# A seminar walk across an antibody interface on a bacterial transcriptional regulator

Let's start with the two molecules. The target is a transcriptional regulator from bacteria, possibly one domain of a longer protein. The binder is an antibody Fv, a heavy and a light variable domain, numbered here sequentially along each chain.

Target sequence: MPHRKVTAIIRSDALEKVESRLQEFGVRGISVSRVKGYGEYANFYARDWLTSHARIEIFTAAEHAEQIVAAIIDAAHVGQAGDGIVAILPVEKLYRIRSRAEAFAGEI

Starting binder: VH: QVQLVQSGAEVRKPGASVKVSCKASGDTSSTYLLSWVRQAPGQGLEWMGSIYPPVRTAAYAQKFQGRVTITADESTSTAYMELSSLRSEDTAIYYCARYLLKLQKFDSWGKGTLVTVSS VL: DIQMTQSPSTLSASIGDRVTITCRASEGINNNLAWYQQKPGKAPKLLIYKASNLESGAPSRFSGSGSGTDFTLTISSLQPDDFATYYCQQKYLMEITFGGGTKLEIK

The two are predicted to dock like this:
């Protein structure tokens, strides 16, 4: 499988640094969405107990996925609970809508 | 300012492997990739791959995928490039070079390591 | 992969000439292009980064221009020290590519 999807959940306050680092590595296409959730030690009695996180999704070549994960981890790490998670998922097939064709590994 | 000091010249027979080192000294506080670029006699510059030292993650040019391994030892500020299954066309000068991510430039180069592959 | 086509491969010029060397990328790379000078037996030396920024310590007679796919290195008045080989280099995506080089020779 020539493609991977990198997906990460990080603190909202780390997003700008992570985006900048990814751009510096040459990652040109990312999707970002705002998510709410909780993990360790959530305070259920606080009005805003669900913490605000960002979800990043990146489609990439298989040979680039590990370096992208490294960039996200290095930029987002502070060493505390709630730093987030990042995963690499296999992609069976990837298509570009503009070209109406399957993408090859170097295209992404 | 950073200085990149490479290991000495190597001679190898076809089919062997070679490992070249690159030690960084001076100001290494900038975010960078440590890259390997080779140049065969009379030929141009050819990027082989790069490593991101903080998490020791490498990426490789497709031409070298499967034959080159780039590693780093952060405690000694030293990167290594190992090229396996050597052929005569691998005879080249192998440079290490620092790529500054924010400025998108190679700002420092080692002096090069000559690797000769001959029968 | 993004390919870099550098031209000319060899250029003969006289001291005092205005010299122009070009690189073309196979797809748009914005301004993510650098220029290097290399003399025989020496490592490359950075001249220009991000298409048009002169590296500290590089002579002011060197300038770079262009964006997208077409890039130019110009030497305004050629000096004896400028006879060398010049390379462009891009990193727009994760991989790095060099142009084939331009050898600048004395006429």
């Amino acid at each position: 499988m020539p493609h991977r999807k990198v997906t990460a959940i990080i603190r909202s306050d780390a997003l700008e640094k992570v985006e900048s680092r990814l751009q510096e590595f040459g990652v040109r296409g990312i999707s970002v969405s705002r998510v709410k959730g909780y993990g360790e030690y959530a305070n259920f009695y606080a009005r805003d107990w669900l913490t605000s996180h960002a979800r990043i999704e990146i489609f990439t070549a298989a040979e680039h996925a590990e370096q992208i994960v490294a960039a996200i981890i290095d930029a987002a790490h502070v060493g505390q609970a709630g730093d987030g998670i990042v995963a690499i998922l296999p992609v069976e097939k990837l298509y570009r809508i503009r070209s109406r064709a399957e993408a090859f590994a170097g295209e992404i | 300012q950073v200085q990149l000091v490479q290991s000495g010249a190597e001679v190898r027979k076809p089919g062997a492997s070679v490992k070249v080192s690159c030690k960084a000294s001076g100001d290494t506080s900038s975010t960078y990739l440590l890259s390997w670029v080779r140049q065969a006699p009379g030929q141009g510059l050819e990027w082989m791959g790069s490593i991101y030292p903080p998490v020791r993650t490498a990426a490789y040019a497709q031409k070298f995928q499967g034959r080159v391994t780039i590693t780093a030892d952060e405690s000694t500020s030293t990167a290594y490039m190992e090229l396996s299954s050597l052929r005569s066309e691998d005879t080249a000068i192998y440079y290490c070079a620092r790529y500054l991510l924010k400025l998108q430039k190679f700002d420092s180069w080692g002096k090069g390591t000559l690797v000769t592959v001959s029968s | 992969d993004i390919q870099m086509t550098q031209s000319p491969s060899t250029l003969s010029a006289s001291i005092g000439d205005r010299v122009t060397i070009t690189c073309r990328a196979s797809e748009g790379i914005n301004n993510n292009l650098a220029w290097y000078q290399q003399k025989p037996g020496k490592a490359p030396k950075l001249l220009i980064y991000k298409a048009s920024n002169l590296e500290s310590g590089a002579p002011s007679r060197f300038s770079g221009s262009g964006s997208g796919t077409d890039f130019t290195l110009t030497i305004s008045s050629l000096q004896p020290d400028d006879f060398a080989t010049y390379y462009c280099q891009q990193k727009y995506l994760m991989e790095i590519t060099f142009g084939g080089g331009t050898k600048l020779e004395i006429k």

No experiment stands behind what follows: the structures and the binding verdicts alike are computed. Whether any of these designs really binds is unknown.

## The site and the opening pose

The target offers two helical stretches and a loop. Arg21, Glu24 and Phe25 lie on one helical stretch, which runs into loop residues Gly26, Val27 and Arg28. The other stretch carries Glu63, His64, Gln67, Ala70 and Asp74. So the surface mixes one exposed aromatic ring, small greasy patches and many charges.

In the starting model, the heavy chain covers Arg21, Phe25 and Asp74 through Tyr52, while heavy Leu101 leans on Phe25 and heavy Lys102 pairs with Glu24. The light chain reaches Phe25, Arg28 and His64 through CDR-L3. Each round tests a replacement, or a pair, against the running best. Before each outcome, try a guess.

## Where CDR-H3 and CDR-L3 meet Phe25 and Glu63

Round 1 makes two heavy-chain replacements, Ile51Val in CDR-H2 and Leu101Ser in CDR-H3. Computed binding goes down sharply, and the running best stays. Ile51 only grazes target Gln67, but Leu101 lies against Phe25 and Glu24. In the variant, neither new side chain can be placed with confidence. Small, polar serine probably offers Phe25 too little greasy surface, though the pair leaves the blame unassigned.

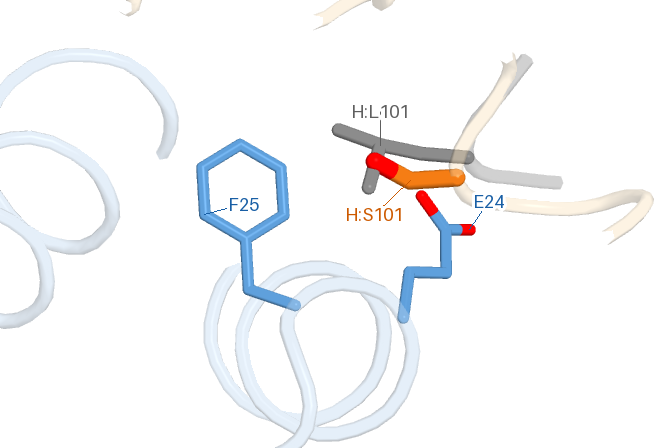
Heavy Leu101Ser near target Glu24 and Phe25, with the old side chain in gray, the new one in orange and the target's residues in blue. Here and below, any dashes link polar atoms that lie close in one sampled model; the text follows the consensus of the predictions, so the two can differ.

Round 2 is a single light-chain replacement, Glu95Tyr in CDR-L3. Computed binding goes up sharply, and Tyr95 is carried forward. The old glutamate sits close to target Glu63, negative beside negative. The tyrosine hydrogen-bonds to the backbone of Glu63 and to Gln67, and covers His64 and Gln67. Light Leu93 also gains a backbone-to-backbone hydrogen bond with Phe25, while heavy Thr57 loses its own backbone bond to Gln67. Removing the charge clash is a likely part of the gain.

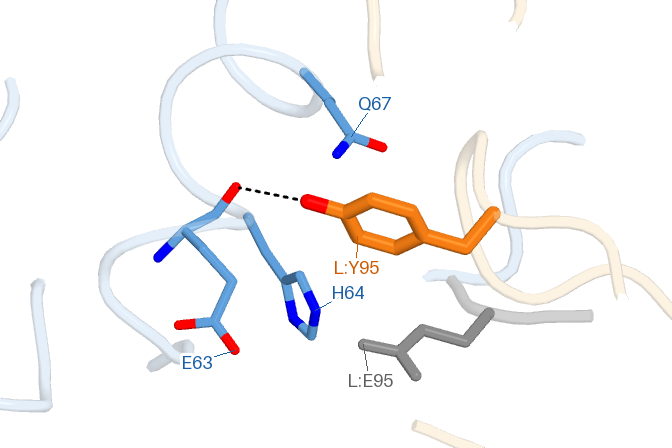
Light Glu95Tyr beside target Glu63, His64 and Gln67.

Round 3 takes heavy Lys102 in CDR-H3 and makes it tyrosine, Lys102Tyr. Computed binding goes down sharply, so Lys102 remains. In the running best this lysine rests against Glu24, its opposite in charge. The tyrosine has no trustworthy placement in the model. The likely cost is a positive charge lost next to an acidic residue.

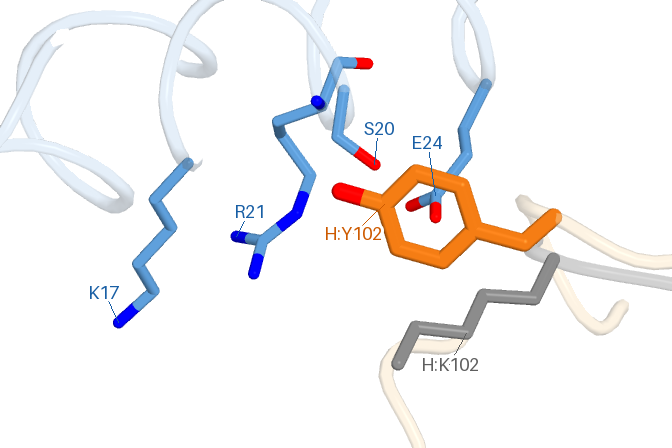
Heavy Lys102Tyr laid onto the earlier design's pose, with target Lys17, Ser20, Arg21 and Glu24.

Round 4 returns to light position 95 with Tyr95Arg. Computed binding holds level, and the running best keeps its tyrosine. The arginine gives up the hydrogen bonds to Glu63 and Gln67 and merely brushes His64 and Gln67. Meanwhile heavy Ala59 and light Leu93 settle against Gln67, and light Tyr92 reaches Gly26. Those new contacts may make up for the lost ones.

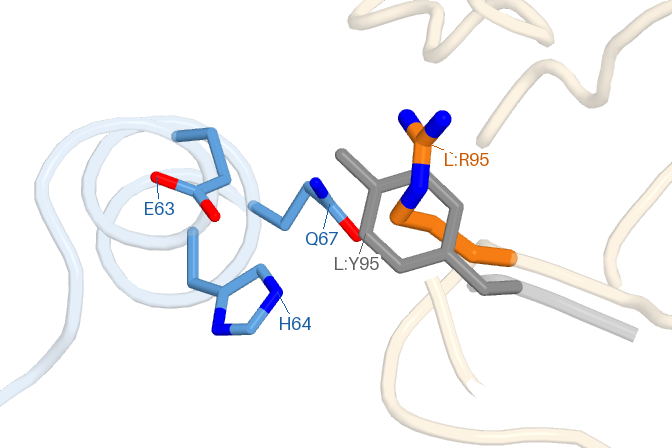
Light Tyr95Arg beside target Glu63, His64 and Gln67.

## CDR-H2 along the helix, CDR-L3 by the loop

Round 5 pairs heavy Thr57Val in CDR-H2 with light Tyr92Thr in CDR-L3. Computed binding is essentially unchanged, and neither replacement is kept. Val57 covers Ala70 just as Thr57 does. Tyr92 has more to lose: it lies on Arg28 and His64 and hydrogen-bonds to the backbone of Ile108, whereas Thr92 hardly meets His64. Light Leu93 picks up Gln67 and light Tyr95 picks up Glu63, which may compensate.

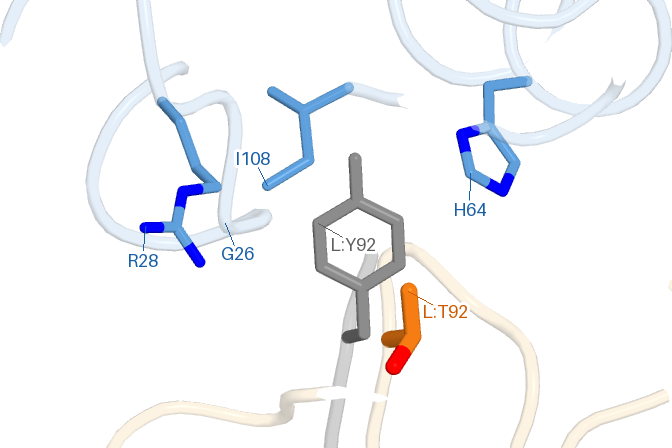
Light Tyr92Thr near target Gly26, Arg28, His64 and Ile108.

Round 6 is heavy Ala59Thr, also in CDR-H2. Computed binding goes down sharply, and alanine stays. This one is awkward to explain, because Ala59 has only a marginal contact with Gln67 and Thr59 hydrogen-bonds to it. Heavy Lys102 even forms a salt bridge with Glu24. Yet heavy Pro54 leaves Asp74, light Tyr92 leaves His64, and light Leu93 loses its backbone bond to Phe25. Perhaps the bulkier side chain disturbs its surroundings; the contacts alone don't settle it.

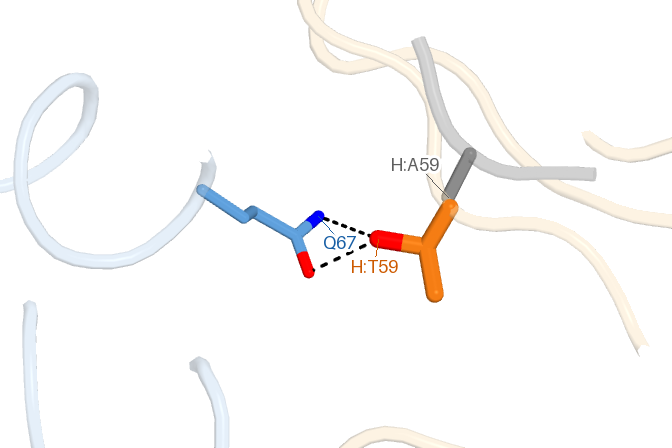
Heavy Ala59Thr near target Gln67.

Round 7 combines heavy Tyr52Thr in CDR-H2 with light Glu27Asp in CDR-L1. Computed binding goes down sharply, and both originals stay. Tyr52 hydrogen-bonds to Arg21 and Asp74 and covers Phe25, Ala70 and Asp74. Glu27 forms a salt bridge with Arg28. Neither replacement is placed reliably. Threonine has no aromatic ring to cover that much surface, a plausible reason for the drop, but this round can't separate the two changes.

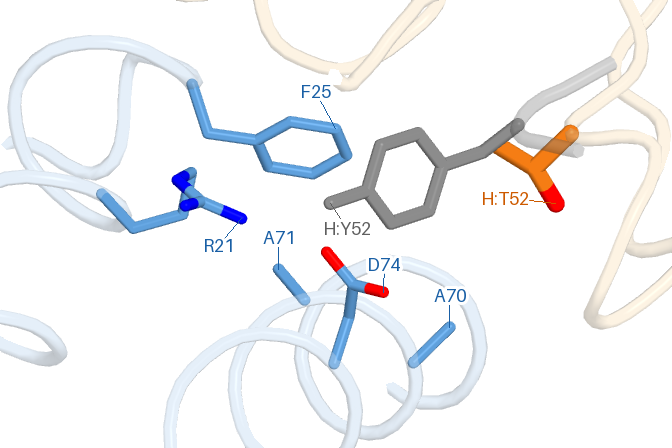
Heavy Tyr52Thr near target Arg21, Phe25, Ala70, Ala71 and Asp74.

Round 8 brings heavy Ala59Glu together with light Tyr92Lys. Computed binding goes down, plainly but less steeply than in the round before, and neither is adopted. Glu59 rests on Gln67, a contact gained. Lys92 keeps His64 but gives up Arg28 and the backbone of Ile108. A lysine in the neighborhood of Arg28 puts positive near positive, which may contribute, although Glu59 could equally be at fault.

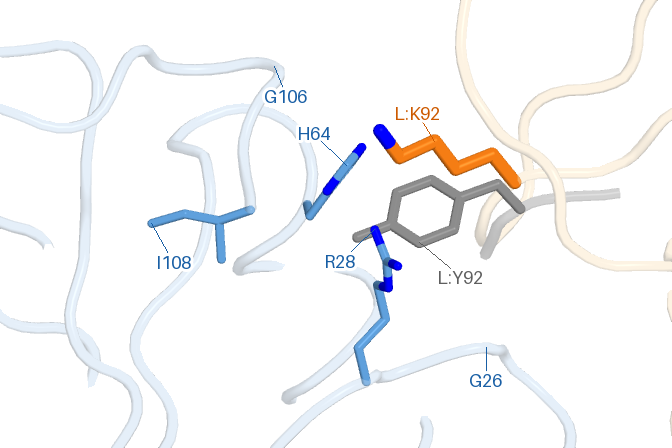
Light Tyr92Lys near target Gly26, Arg28, His64, Gly106 and Ile108.

## CDR-H3 again, with company

Round 9 joins heavy Leu101Thr to light Tyr95Arg. Computed binding goes down sharply, and the running best is untouched. Leu101 lies on Phe25 and Tyr95 on His64 and Gln67; the model places neither new side chain with confidence. We have already seen Tyr95Arg alone make no difference, so suspicion falls on Leu101Thr, a greasy side chain exchanged for a smaller, more polar one. An effect of the combination remains possible.

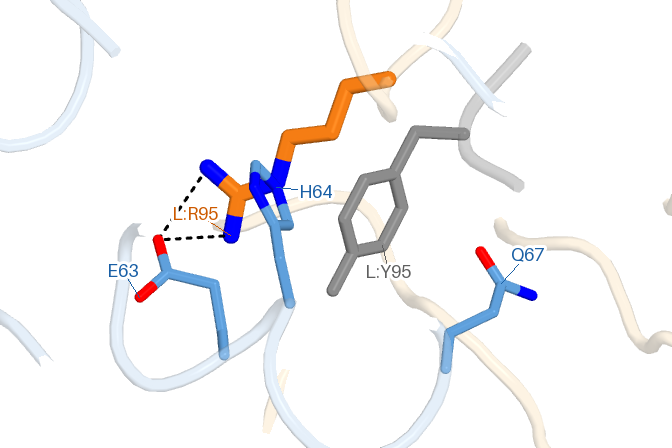
Light Tyr95Arg beside target Glu63, His64 and Gln67, from the pairing with heavy Leu101Thr.

Round 10 puts two tyrosines on the heavy chain, Thr31Tyr in CDR-H1 and Lys102Tyr in CDR-H3. Computed binding goes down sharply, and both are dropped. Thr31 sits against Arg21, and Lys102 against Glu24; neither tyrosine finds a dependable position. Lys102Tyr brings a drop of this kind by itself, so the loss of positive charge beside Glu24 may be enough. What Thr31Tyr does remains unknown.

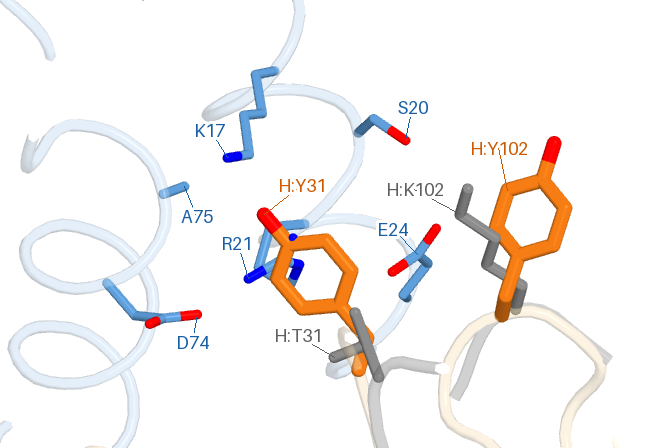
Heavy Thr31Tyr and Lys102Tyr laid onto the earlier design's pose, with target Lys17, Ser20, Arg21, Glu24, Asp74 and Ala75.

## CDR-H2 at Asp74, and the edges of the light chain

Round 11 changes two CDR-H2 residues, heavy Pro54Asn and Thr57Val. Computed binding goes up, a plain gain, and both are carried forward. Pro54 already touches Asp74; Asn54 keeps that contact and adds a hydrogen bond. Val57 stays on Ala70. Heavy Thr31 also gains a hydrogen bond to Arg21, and light Tyr92 reaches Gly26. A polar side chain facing an acidic one is a reasonable explanation, but Asn54 is never tested here without Val57.

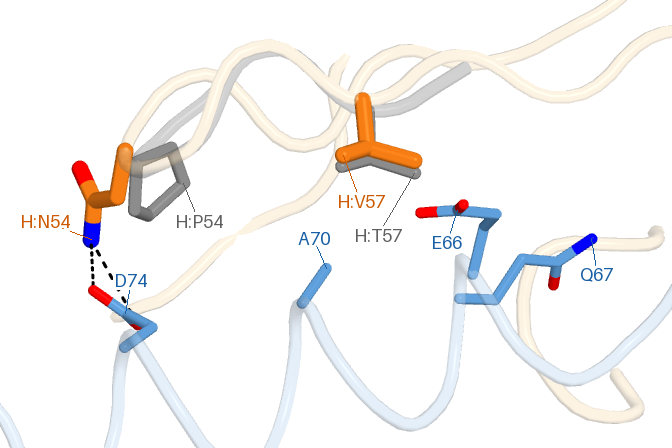
Heavy Pro54Asn and Thr57Val near target Glu66, Gln67, Ala70 and Asp74.

Round 12 pairs heavy Ala59Gln with light Tyr95Ser. Computed binding goes down sharply, and the running best stands. Gln59 rests on Gln67, while Ser95 gives up Gln67 and only skims His64. Heavy Val57 gains a backbone hydrogen bond to Gln67. Against that, heavy Thr31 loses its bond to Arg21, and light Glu27 its salt bridge with Arg28. The lost charge pairing may matter, but the contacts don't say which replacement starts the trouble.

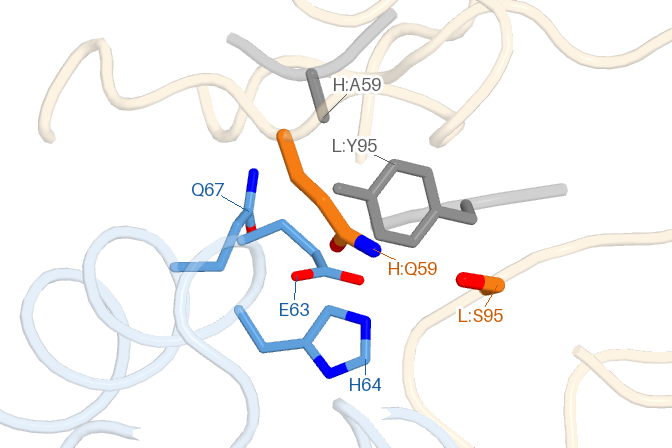
Heavy Ala59Gln and light Tyr95Ser near target Glu63, His64 and Gln67.

Round 13 trims light position 95 right back with Tyr95Ala. Computed binding stays about where it was, and tyrosine remains in the running best. Tyr95 covers His64 and Gln67 and hydrogen-bonds to Gln67; the alanine scarcely reaches Gln67. So the tyrosine's own contacts seem to count for little. That fits the idea that losing the glutamate's negative charge matters more than what replaces it.

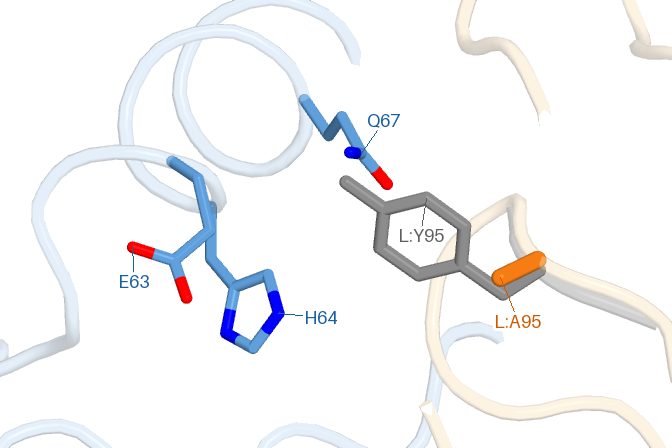
Light Tyr95Ala beside target Glu63, His64 and Gln67.

Round 14 tests light Glu27Asp alone. Computed binding barely moves, and glutamate is retained. The shorter acid still forms the salt bridge with Arg28, although heavy Thr31 loses its hydrogen bond to Arg21. Keeping the negative charge is probably what counts. This also shifts suspicion for round 7 toward Tyr52Thr, with the caution that the running best has changed since.

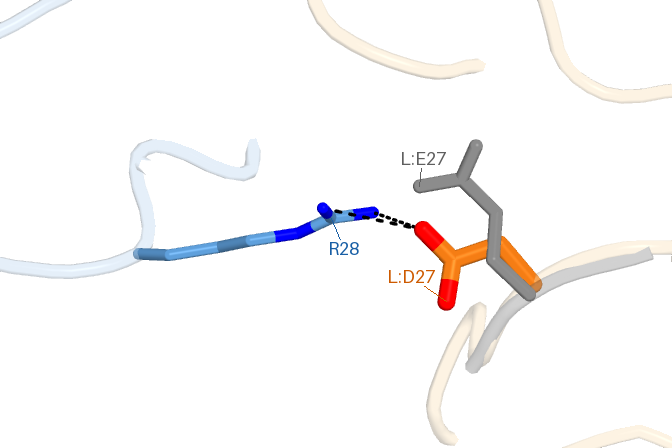
Light Glu27Asp near target Arg28.

## Around Phe25 once more, from both chains

Round 15 joins heavy Tyr52Ile and Leu101Pro. Computed binding goes down sharply, and neither is kept. Ile52 still covers Phe25, Ala70 and Asp74, but the hydrogen bonds to Arg21 and Asp74 are gone. Pro101 remains on Phe25, and Asn54 no longer rests against Asp74. Isoleucine's side chain cannot hydrogen-bond, a likely part of the loss, though Pro101 may share it.

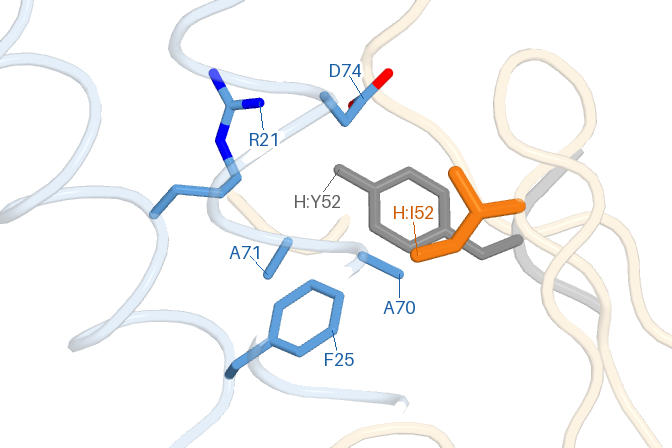
Heavy Tyr52Ile near target Arg21, Phe25, Ala70, Ala71 and Asp74.

Round 16 combines heavy Leu101Lys with light Leu93Trp. Computed binding goes down sharply, and both leucines stay. Trp93 covers Phe25, His64 and Gln67 and hydrogen-bonds to His64, so locally it looks busy. But the whole pose shifts: Leu93's backbone bond to Phe25 disappears, heavy Thr31 leaves Arg21, and Tyr52 trades its bond to Arg21 for one to Gln67. The much bulkier tryptophan may force that shift, but Lys101 is an equal suspect.

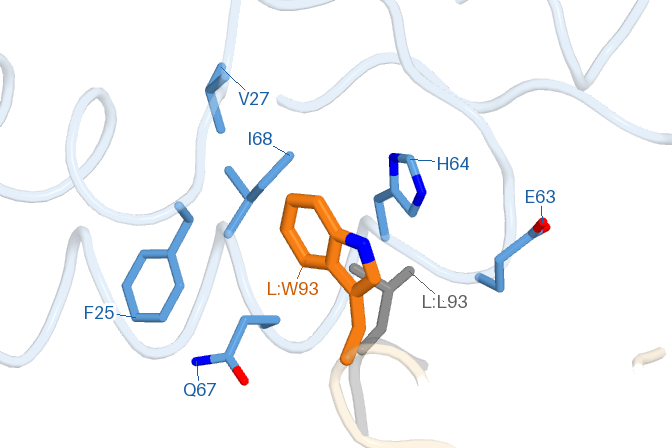
Light Leu93Trp with the old binder laid onto the new pose, near target Phe25, Val27, Glu63, His64, Gln67 and Ile68.

Round 17 pairs heavy Lys102Ser with light Tyr95Phe. Computed binding goes down sharply, and the running best survives. Lys102 now only lightly meets Glu24, while Tyr95 covers His64 and Gln67. Neither new side chain is modelled with confidence. Since Tyr95Ala costs nothing noticeable, the missing lysine charge is the likelier cause, but the pair isn't separated.

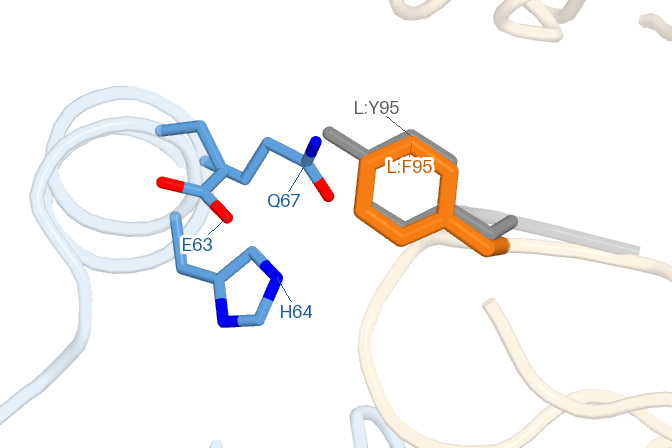
Light Tyr95Phe laid onto the earlier design's pose, with target Glu63, His64 and Gln67.

## The design that stands

The overall best is the round 11 design: the starting antibody with light Glu95Tyr, heavy Pro54Asn and heavy Thr57Val. Its computed binding is far above the start.

Final binder: VH: QVQLVQSGAEVRKPGASVKVSCKASGDTSSTYLLSWVRQAPGQGLEWMGSIYPNVRVAAYAQKFQGRVTITADESTSTAYMELSSLRSEDTAIYYCARYLLKLQKFDSWGKGTLVTVSS VL: DIQMTQSPSTLSASIGDRVTITCRASEGINNNLAWYQQKPGKAPKLLIYKASNLESGAPSRFSGSGSGTDFTLTISSLQPDDFATYYCQQKYLMYITFGGGTKLEIK

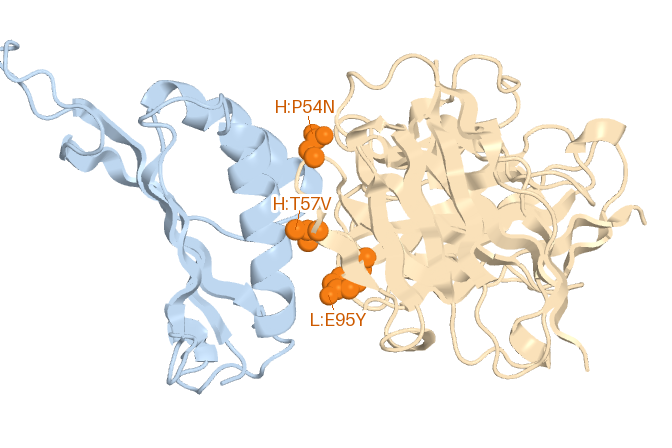
The whole final complex, target in pale blue and binder in pale orange, with side chains that differ from the start as orange spheres.

## What this target wants from a binder

The predictions favor a greasy residue at heavy 101 against Phe25: serine, threonine, proline and lysine all accompany sharp drops, though always with a partner change. They favor tyrosine at heavy 52, which combines an aromatic ring with hydrogen bonds to Arg21 and Asp74; threonine and isoleucine both fare badly, again in pairs.

At heavy 102, keep the lysine near Glu24. Tyrosine fails there alone, even though the lysine's modelled contact is modest. At heavy 59, stay small: threonine fails alone, and glutamate and glutamine fail in company, despite touching Gln67. Asparagine at heavy 54 looks well suited to Asp74, and valine at 57 sits comfortably on Ala70, but their gain is shared.

On the light chain, avoid an acid at position 95, beside Glu63. Tyrosine, arginine and alanine score alike there, so the identity of the replacement seems secondary. Keep an acid at position 27 for Arg28. Position 92 tolerates threonine in one pairing, while lysine is doubtful, and leucine at 93 is the safer choice over tryptophan.

The broader lesson is that a new contact is no guarantee. Several replacements gain one locally and still lose computed binding, so judge the whole interface, and test changes singly when you want to know why.